Researcher: The target is an N6-adenine methyltransferase from the CS clade: MSDKPNGFLQRHPEKAEHNQYWYSAHTIGKIVEELAASATRVACLSTPSIYFSLPRGSPLRADAWLFDFDEQWSSDPHFVRYDFNAPEALPADLRGAFDCVVIDPPFITREVWDKYAQAARLLLQPGGKVVATTVAENAAMLAELLPGGEQVRPTPFRPSIPHLIYQYNLFTNFPPAVLCQSNPEIPPDD

The starting design is a 65-residue minibinder: NETPKEVLEKVKKNPNIHFYVVLLYEHYKDDIKTLKRKLRKAFRKEKGVDELVDLIIEYVEELAQ

Backbone model:
Amino acid sequence: MSDKPNGFLQRHPEKAEHNQYWYSAHTIGKIVEELAASATRVACLSTPSIYFSLPRGSPLRADAWLFDFDEQWSSDPHFVRYDFNAPEALPADLRGAFDCVVIDPPFITREVWDKYAQAARLLLQPGGKVVATTVAENAAMLAELLPGGEQVRPTPFRPSIPHLIYQYNLFTNFPPAVLCQSNPEIPPDD
Amino acid sequence: NETPKEVLEKVKKNPNIHFYVVLLYEHYKDDIKTLKRKLRKAFRKEKGVDELVDLIIEYVEELAQ
């Protein structure tokens, strides 16, 4: 299931000279399974590997949108060029339109996370779900910035990003259905 | 083949990595074993990783003064 080759990763290999670091195929698969269980209209904020891995022909893929700075995805009809410095430029017809956001900013700093949190609030319906990735030590900051407050908690599933130098956690503001299981690709801490 | 001091200078110039080592220090300054373990993991591919970790800790301790 999650061990199958991933078509996005096959088409878009990491380019080390561009600091490009993808989740493992297994990690992508488990995030997609969670979204299929927990969401109907997903905004993918700087998460093209997740967006393009949503099953073709599914209602989930048909209703999902990708928000990314990189215009190489612009041929997709549900692509929005997103600059985190200009969240107010997000299309008005997409505001409040999503029941879930998946967030992986290019920087782990508070300044950038604050901007992505603002975008998430603009895009989410009231009570909307968040799936976010960052380092474990950002947990308190995410709870401060993201919708859900104290409900924003790390999942037992830790994402595998084989070439990134630091280890991320996944965080949700809701009880995960799939990400409640540990990732066998990430050894337990000693 | 970079020396640990040359790698430290790159750490200072990369905003994500700089933020991360400062964040680790803020969280684990009273738990030196965990701080060193997380720094060693992050820089596991570098030559002289133990010397580099000591240099990073010295640097972030200096920032905290």

Where do they meet?

Modeller: Mostly along the binder's second helix. Its N16 hydrogen-bonds to the target backbone, while its I17, F19 and Y20 cover target I108, T109, V135, I165 and Y166. Binder L23, L24, H27 and Y28 surround target E137, joined by K38 from the third helix. All structures and outcomes here are predictions, with no measurements behind them.

Researcher: Do the binder edits L to F at position 24 and K to S at position 41 favour binding?

Modeller: They are predicted to disfavour it strongly. Binder L24 rests against target E137, and binder K41 lies near the like-charged target R158. The variant has no reliable pose, so contacts cannot explain the loss.

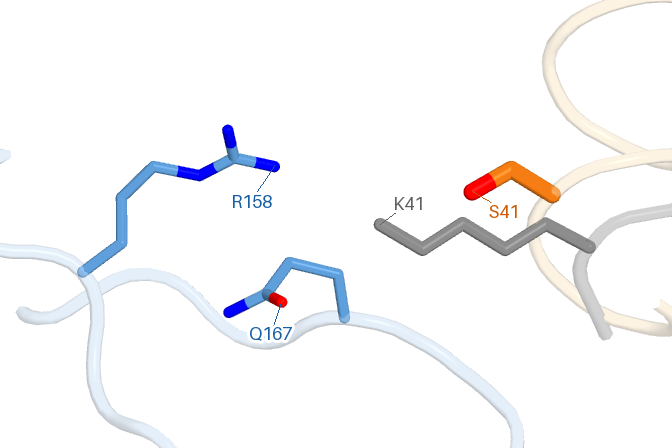
K to S at position 41 near target R158 and Q167, with the old side chain gray, the new orange and the target blue. The close-ups each come from a single predicted structure, whose polar contacts are dashed; a bond that most other predictions lack is treated as absent in the text.

Researcher: What's the likely effect of Y to A at position 28?

Modeller: A predicted gain, making this the parent sequence, the design that edits now build on. Alanine gives up tyrosine's hydrogen bond and packing with target E137. Binder N16 loses some contacts, but binder N14, F19 and L23 reach target Y21, F107 and V135 respectively, so the helix may settle better.

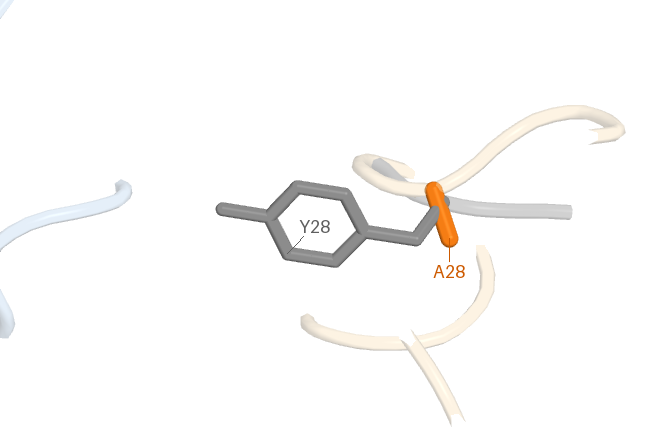
Y to A at position 28, with the old binder laid onto the new pose.

Researcher: What happens with H to Y at position 27 and F to H at position 43?

Modeller: Predicted binding falls sharply. Tyrosine still touches target E137 but loses histidine's bond to its backbone. On the third helix, H43 only grazes target I165, which may prefer the more hydrophobic phenylalanine.

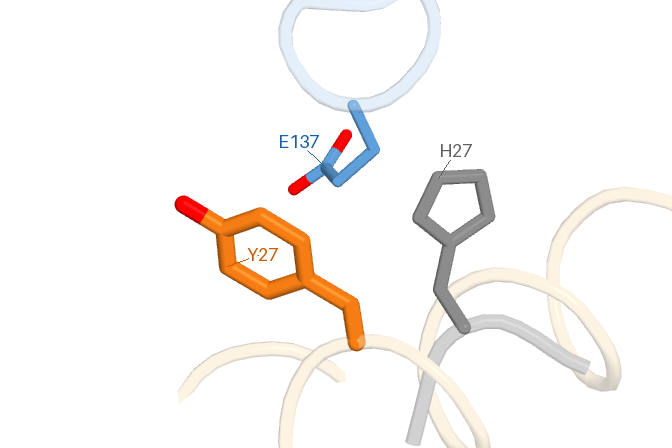
H to Y at position 27, beside target E137.

Researcher: Do Y to L at position 20 and F to Y at position 43 improve or worsen binding?

Modeller: They greatly worsen predicted binding. Leucine keeps target Y166 but loses I108 and V135, while binder position 43 still meets target I165. Leucine may be too short to span the patch.

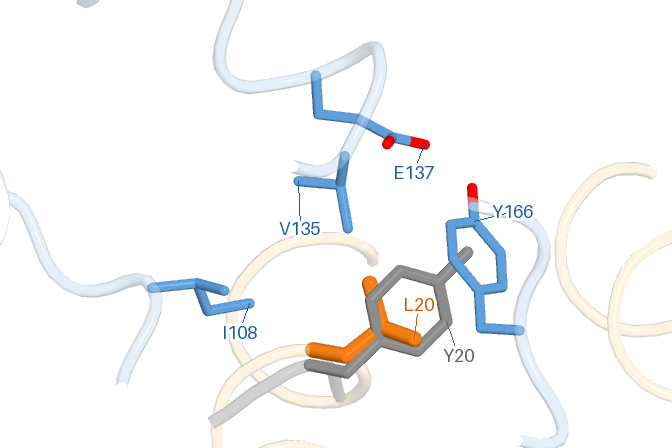
Y to L at position 20, with target I108, V135, E137 and Y166.

Researcher: Should H to K at position 27 keep, gain or lose binding?

Modeller: It is expected to lose binding. Despite its positive charge, lysine scarcely reaches target E137, and binder L23 leaves target V135. Histidine's ring packing may matter more than charge.

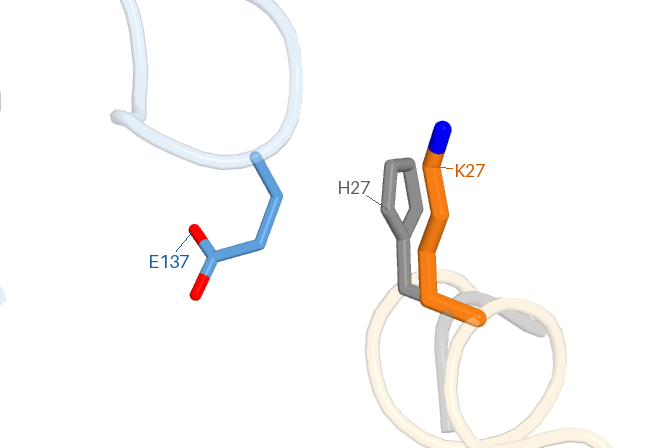
H to K at position 27, beside target E137.

Researcher: Is binding tighter or looser with Y to A at position 20, A to V at position 42 and F to Y at position 43?

Modeller: Much looser, as modelled. Binder A20 loses target I108, and the pose shifts, taking binder F19 off target F107. Binder V42 gains target Y166 and binder Y43 bonds to target I165's backbone, apparently without compensating.

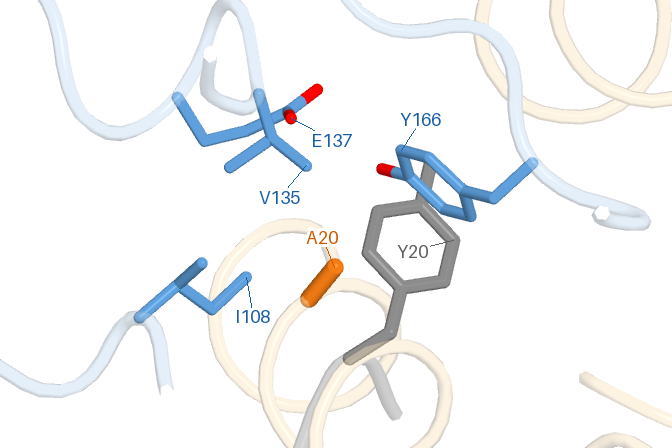
Y to A at position 20, with target I108, V135, E137 and Y166.

Researcher: Do L to K at position 24 and H to Y at position 27 favour binding?

Modeller: The prediction is heavily against them. Both original residues lie against target E137, but the variant cannot be placed reliably, leaving the cause open.

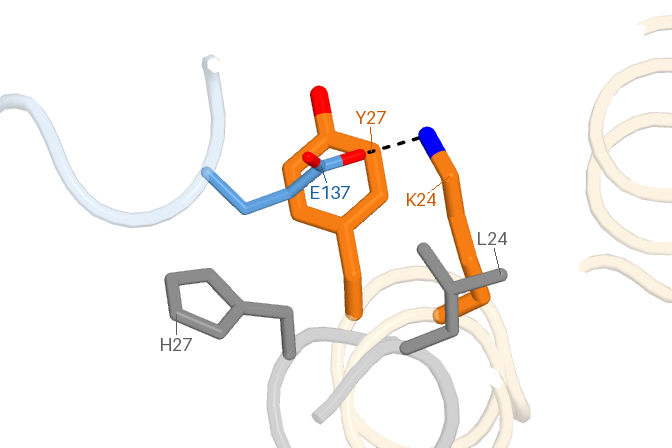
L to K at position 24 and H to Y at position 27, beside target E137.

Researcher: What's the likely effect of N to H at position 14, F to L at position 19 and A to G at position 42?

Modeller: A large predicted loss. Binder loop position 14 switches its hydrogen bond from target Y21 to target N19, and glycine gains a backbone bond to target Q167. Leucine keeps target T109 but drops F107 and I108, so reduced hydrophobic coverage may contribute.

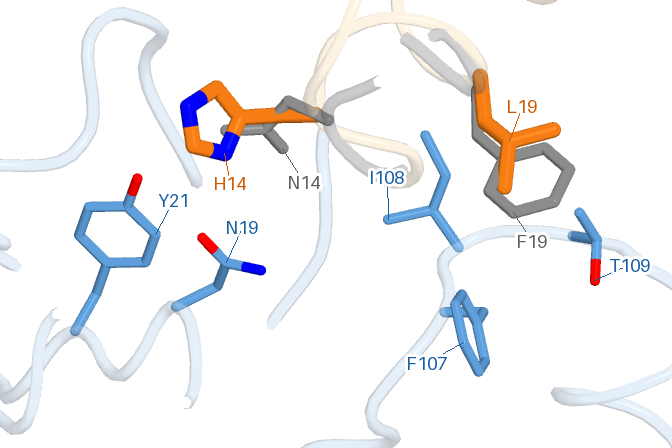
F to L at position 19 and N to H at position 14, with target N19, Y21, F107, I108 and T109.

Researcher: What happens with N to S at position 16 and L to E at position 23?

Modeller: Computed binding drops steeply. Serine preserves asparagine's contacts with target N19, Y21 and Y166. Glutamate keeps target I108 but loses V135 and E137, plausibly because an acid suits neither a hydrophobic patch nor another acid.

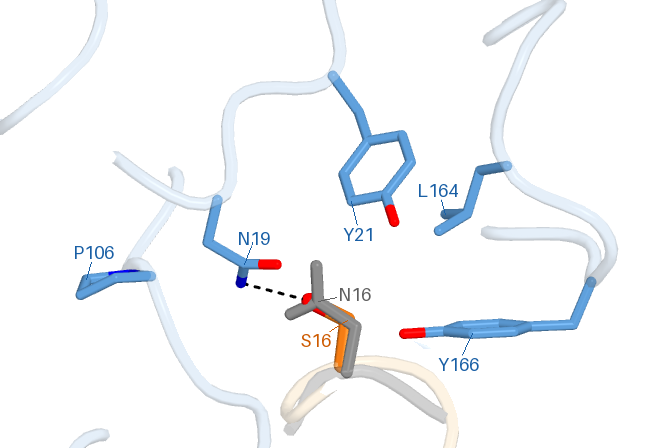
N to S at position 16, with target N19, Y21 and Y166.

Researcher: Do F to W at position 19, Y to K at position 20 and H to F at position 27 improve or worsen binding?

Modeller: They worsen it severely in the prediction, and no dependable pose emerges. Lysine may be costly where tyrosine covers target I108, V135 and Y166, but this trial cannot separate the edits.

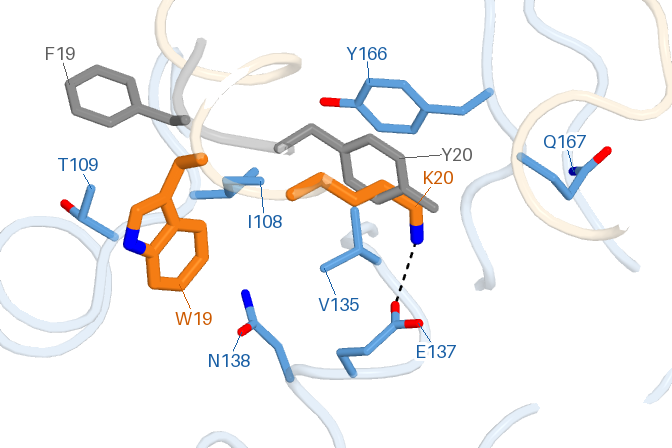
Y to K at position 20 and F to W at position 19, with target I108, T109, V135 and Y166.

Researcher: Should P to K at position 15 and N to P at position 16 keep, gain or lose binding?

Modeller: A gain is expected, and both enter the parent sequence. Lysine maintains packing against target F107. Binder P16 trades a hydrogen bond to target N19 for packing and keeps the backbone bond to target Y166. The contacts show no obvious gain, though proline may steady the start of the helix.

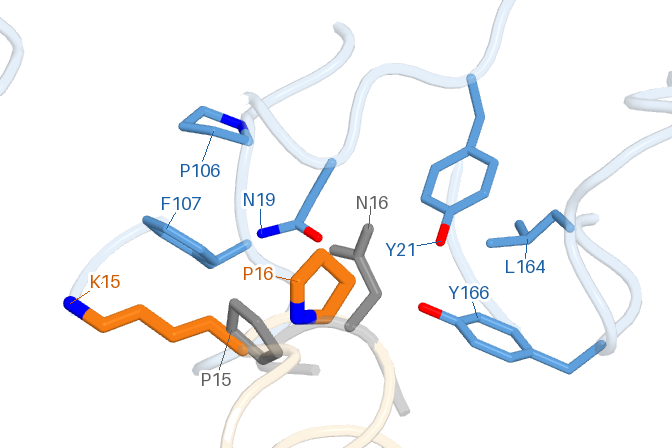
N to P at position 16 and P to K at position 15, with target N19, Y21, F107 and Y166.

Researcher: Is binding tighter or looser with P to L at position 16 and F to R at position 43?

Modeller: Far looser, by prediction. The edits replace side chains resting on target N19 and I165. Arginine may suit that isoleucine poorly, but there is no trustworthy pose to check.

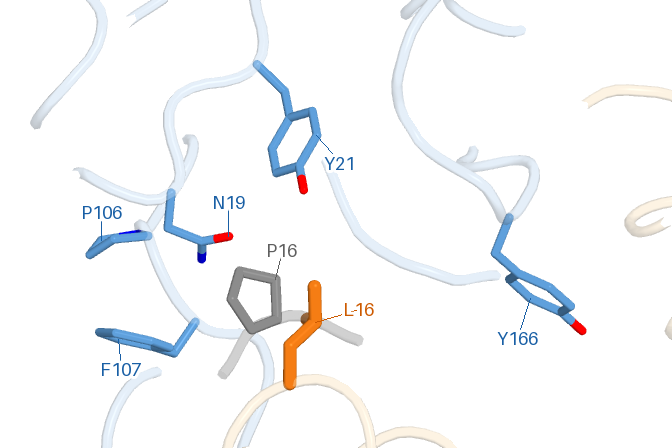
P to L at position 16, with target N19, Y21 and Y166.

Researcher: Do Y to M at position 20 and K to V at position 41 favour binding?

Modeller: They strongly disfavour modelled binding. Methionine touches target I165 and Y166 but, like leucine, misses I108 and V135. Valine removes the salt bridge that binder K41 now makes with target D189, and binder P16 loses its backbone bond.

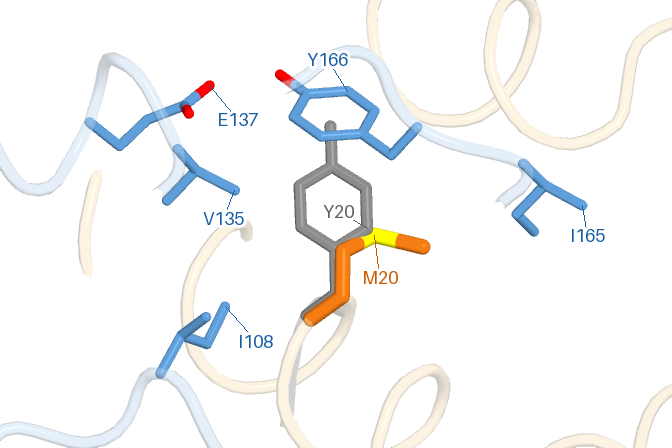
Y to M at position 20, with target I108, V135, I165 and Y166.

Researcher: What's the likely effect of K to A at position 15, P to E at position 16 and A to Q at position 42?

Modeller: A large computed loss. Alanine only brushes target F107. Glutamate hydrogen-bonds to target N19 and Y166, and glutamine to target I165's backbone, but these bonds may not repay removing polar groups from water.

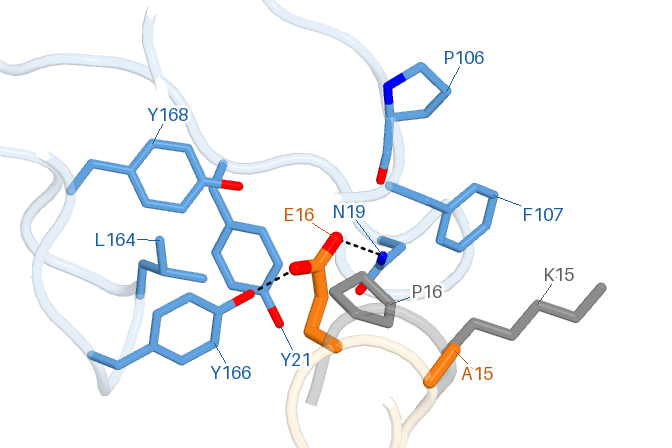
P to E at position 16 and K to A at position 15, with target N19, F107 and Y166.

Researcher: What happens with P to E at position 16 and F to N at position 19?

Modeller: Predicted binding goes far down. Glutamate bonds to target Y166 and Y168 but lacks proline's packing on target N19. Asparagine touches target I108 and T109 while losing F107, so missing aromatic contact may contribute.

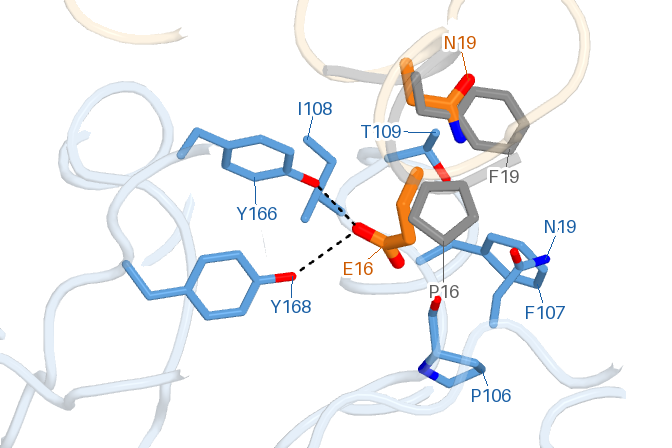
P to E at position 16 and F to N at position 19, with target F107, T109, Y166 and Y168.

Researcher: Do A to Y at position 28, K to E at position 33 and R to K at position 37 improve or worsen binding?

Modeller: They improve predicted binding, and all join the parent sequence. Tyrosine regains its hydrogen bond and packing with target E137, while binder E33 and K37, on the third helix, make no lasting target contact. Removing this tyrosine helps in the earlier trial, so either its value depends on context or the other edits act indirectly.

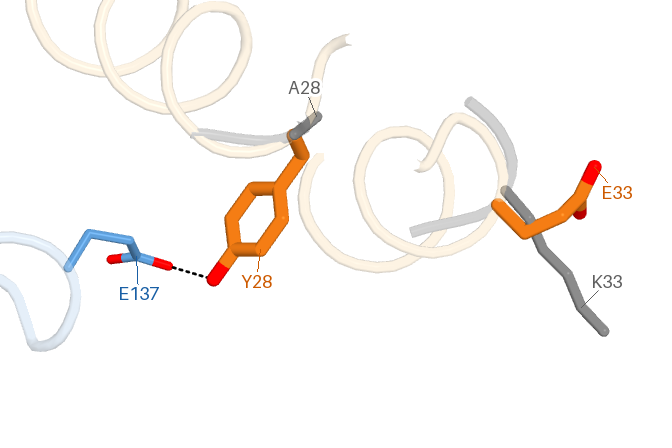
A to Y at position 28 and K to E at position 33, with target E137.

Researcher: Should H to F at position 27 keep, gain or lose binding?

Modeller: It is expected to keep about the same binding, so the parent sequence stays. Phenylalanine lies against target E137 without histidine's backbone bond, and binder K41 gains a salt bridge to target D190. That hydrogen bond seems dispensable.

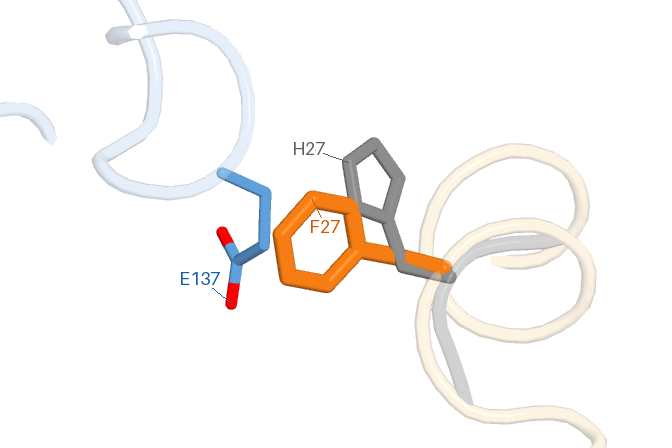
H to F at position 27, beside target E137.

Researcher: Which design is best overall?

Modeller: This one, predicted to bind far better than the start, with a confidently modelled interface: NETPKEVLEKVKKNKPIHFYVVLLYEHYKDDIETLKKKLRKAFRKEKGVDELVDLIIEYVEELAQ

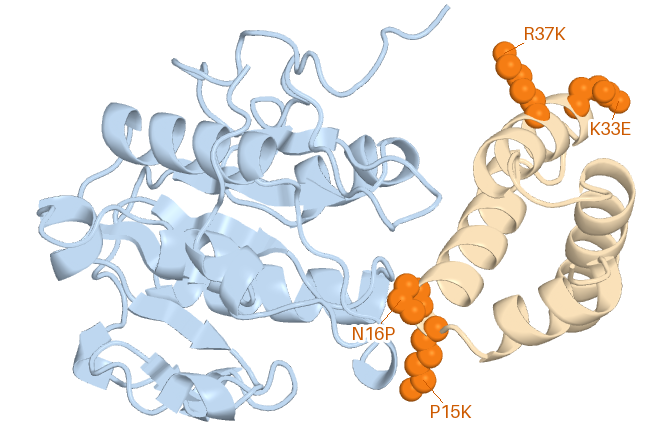
The final complex, with the target pale blue, the binder pale orange and side chains that differ from the start as orange spheres.

Researcher: What does this target want from a binder?

Modeller: The predictions favour broad hydrophobic coverage: aromatic binder F19 on target F107 and T109, binder Y20 across target I108, V135 and Y166, and nonpolar binder L23 alongside. Binder I17, A42 and F43 cover target I165, and K15 with P16 suits the start of the binder's second helix. Around target E137, they favour histidine or phenylalanine at binder position 27, with binder K38 supplying a salt bridge and Y28 a contact of uncertain value.

They disfavour lysine at binder position 27, and variants that shrink 19 or 20, put glutamate at 16 or 23, or make 43 more polar, though those edits all come in combinations. Extra hydrogen bonds do not appear to make up for lost central packing.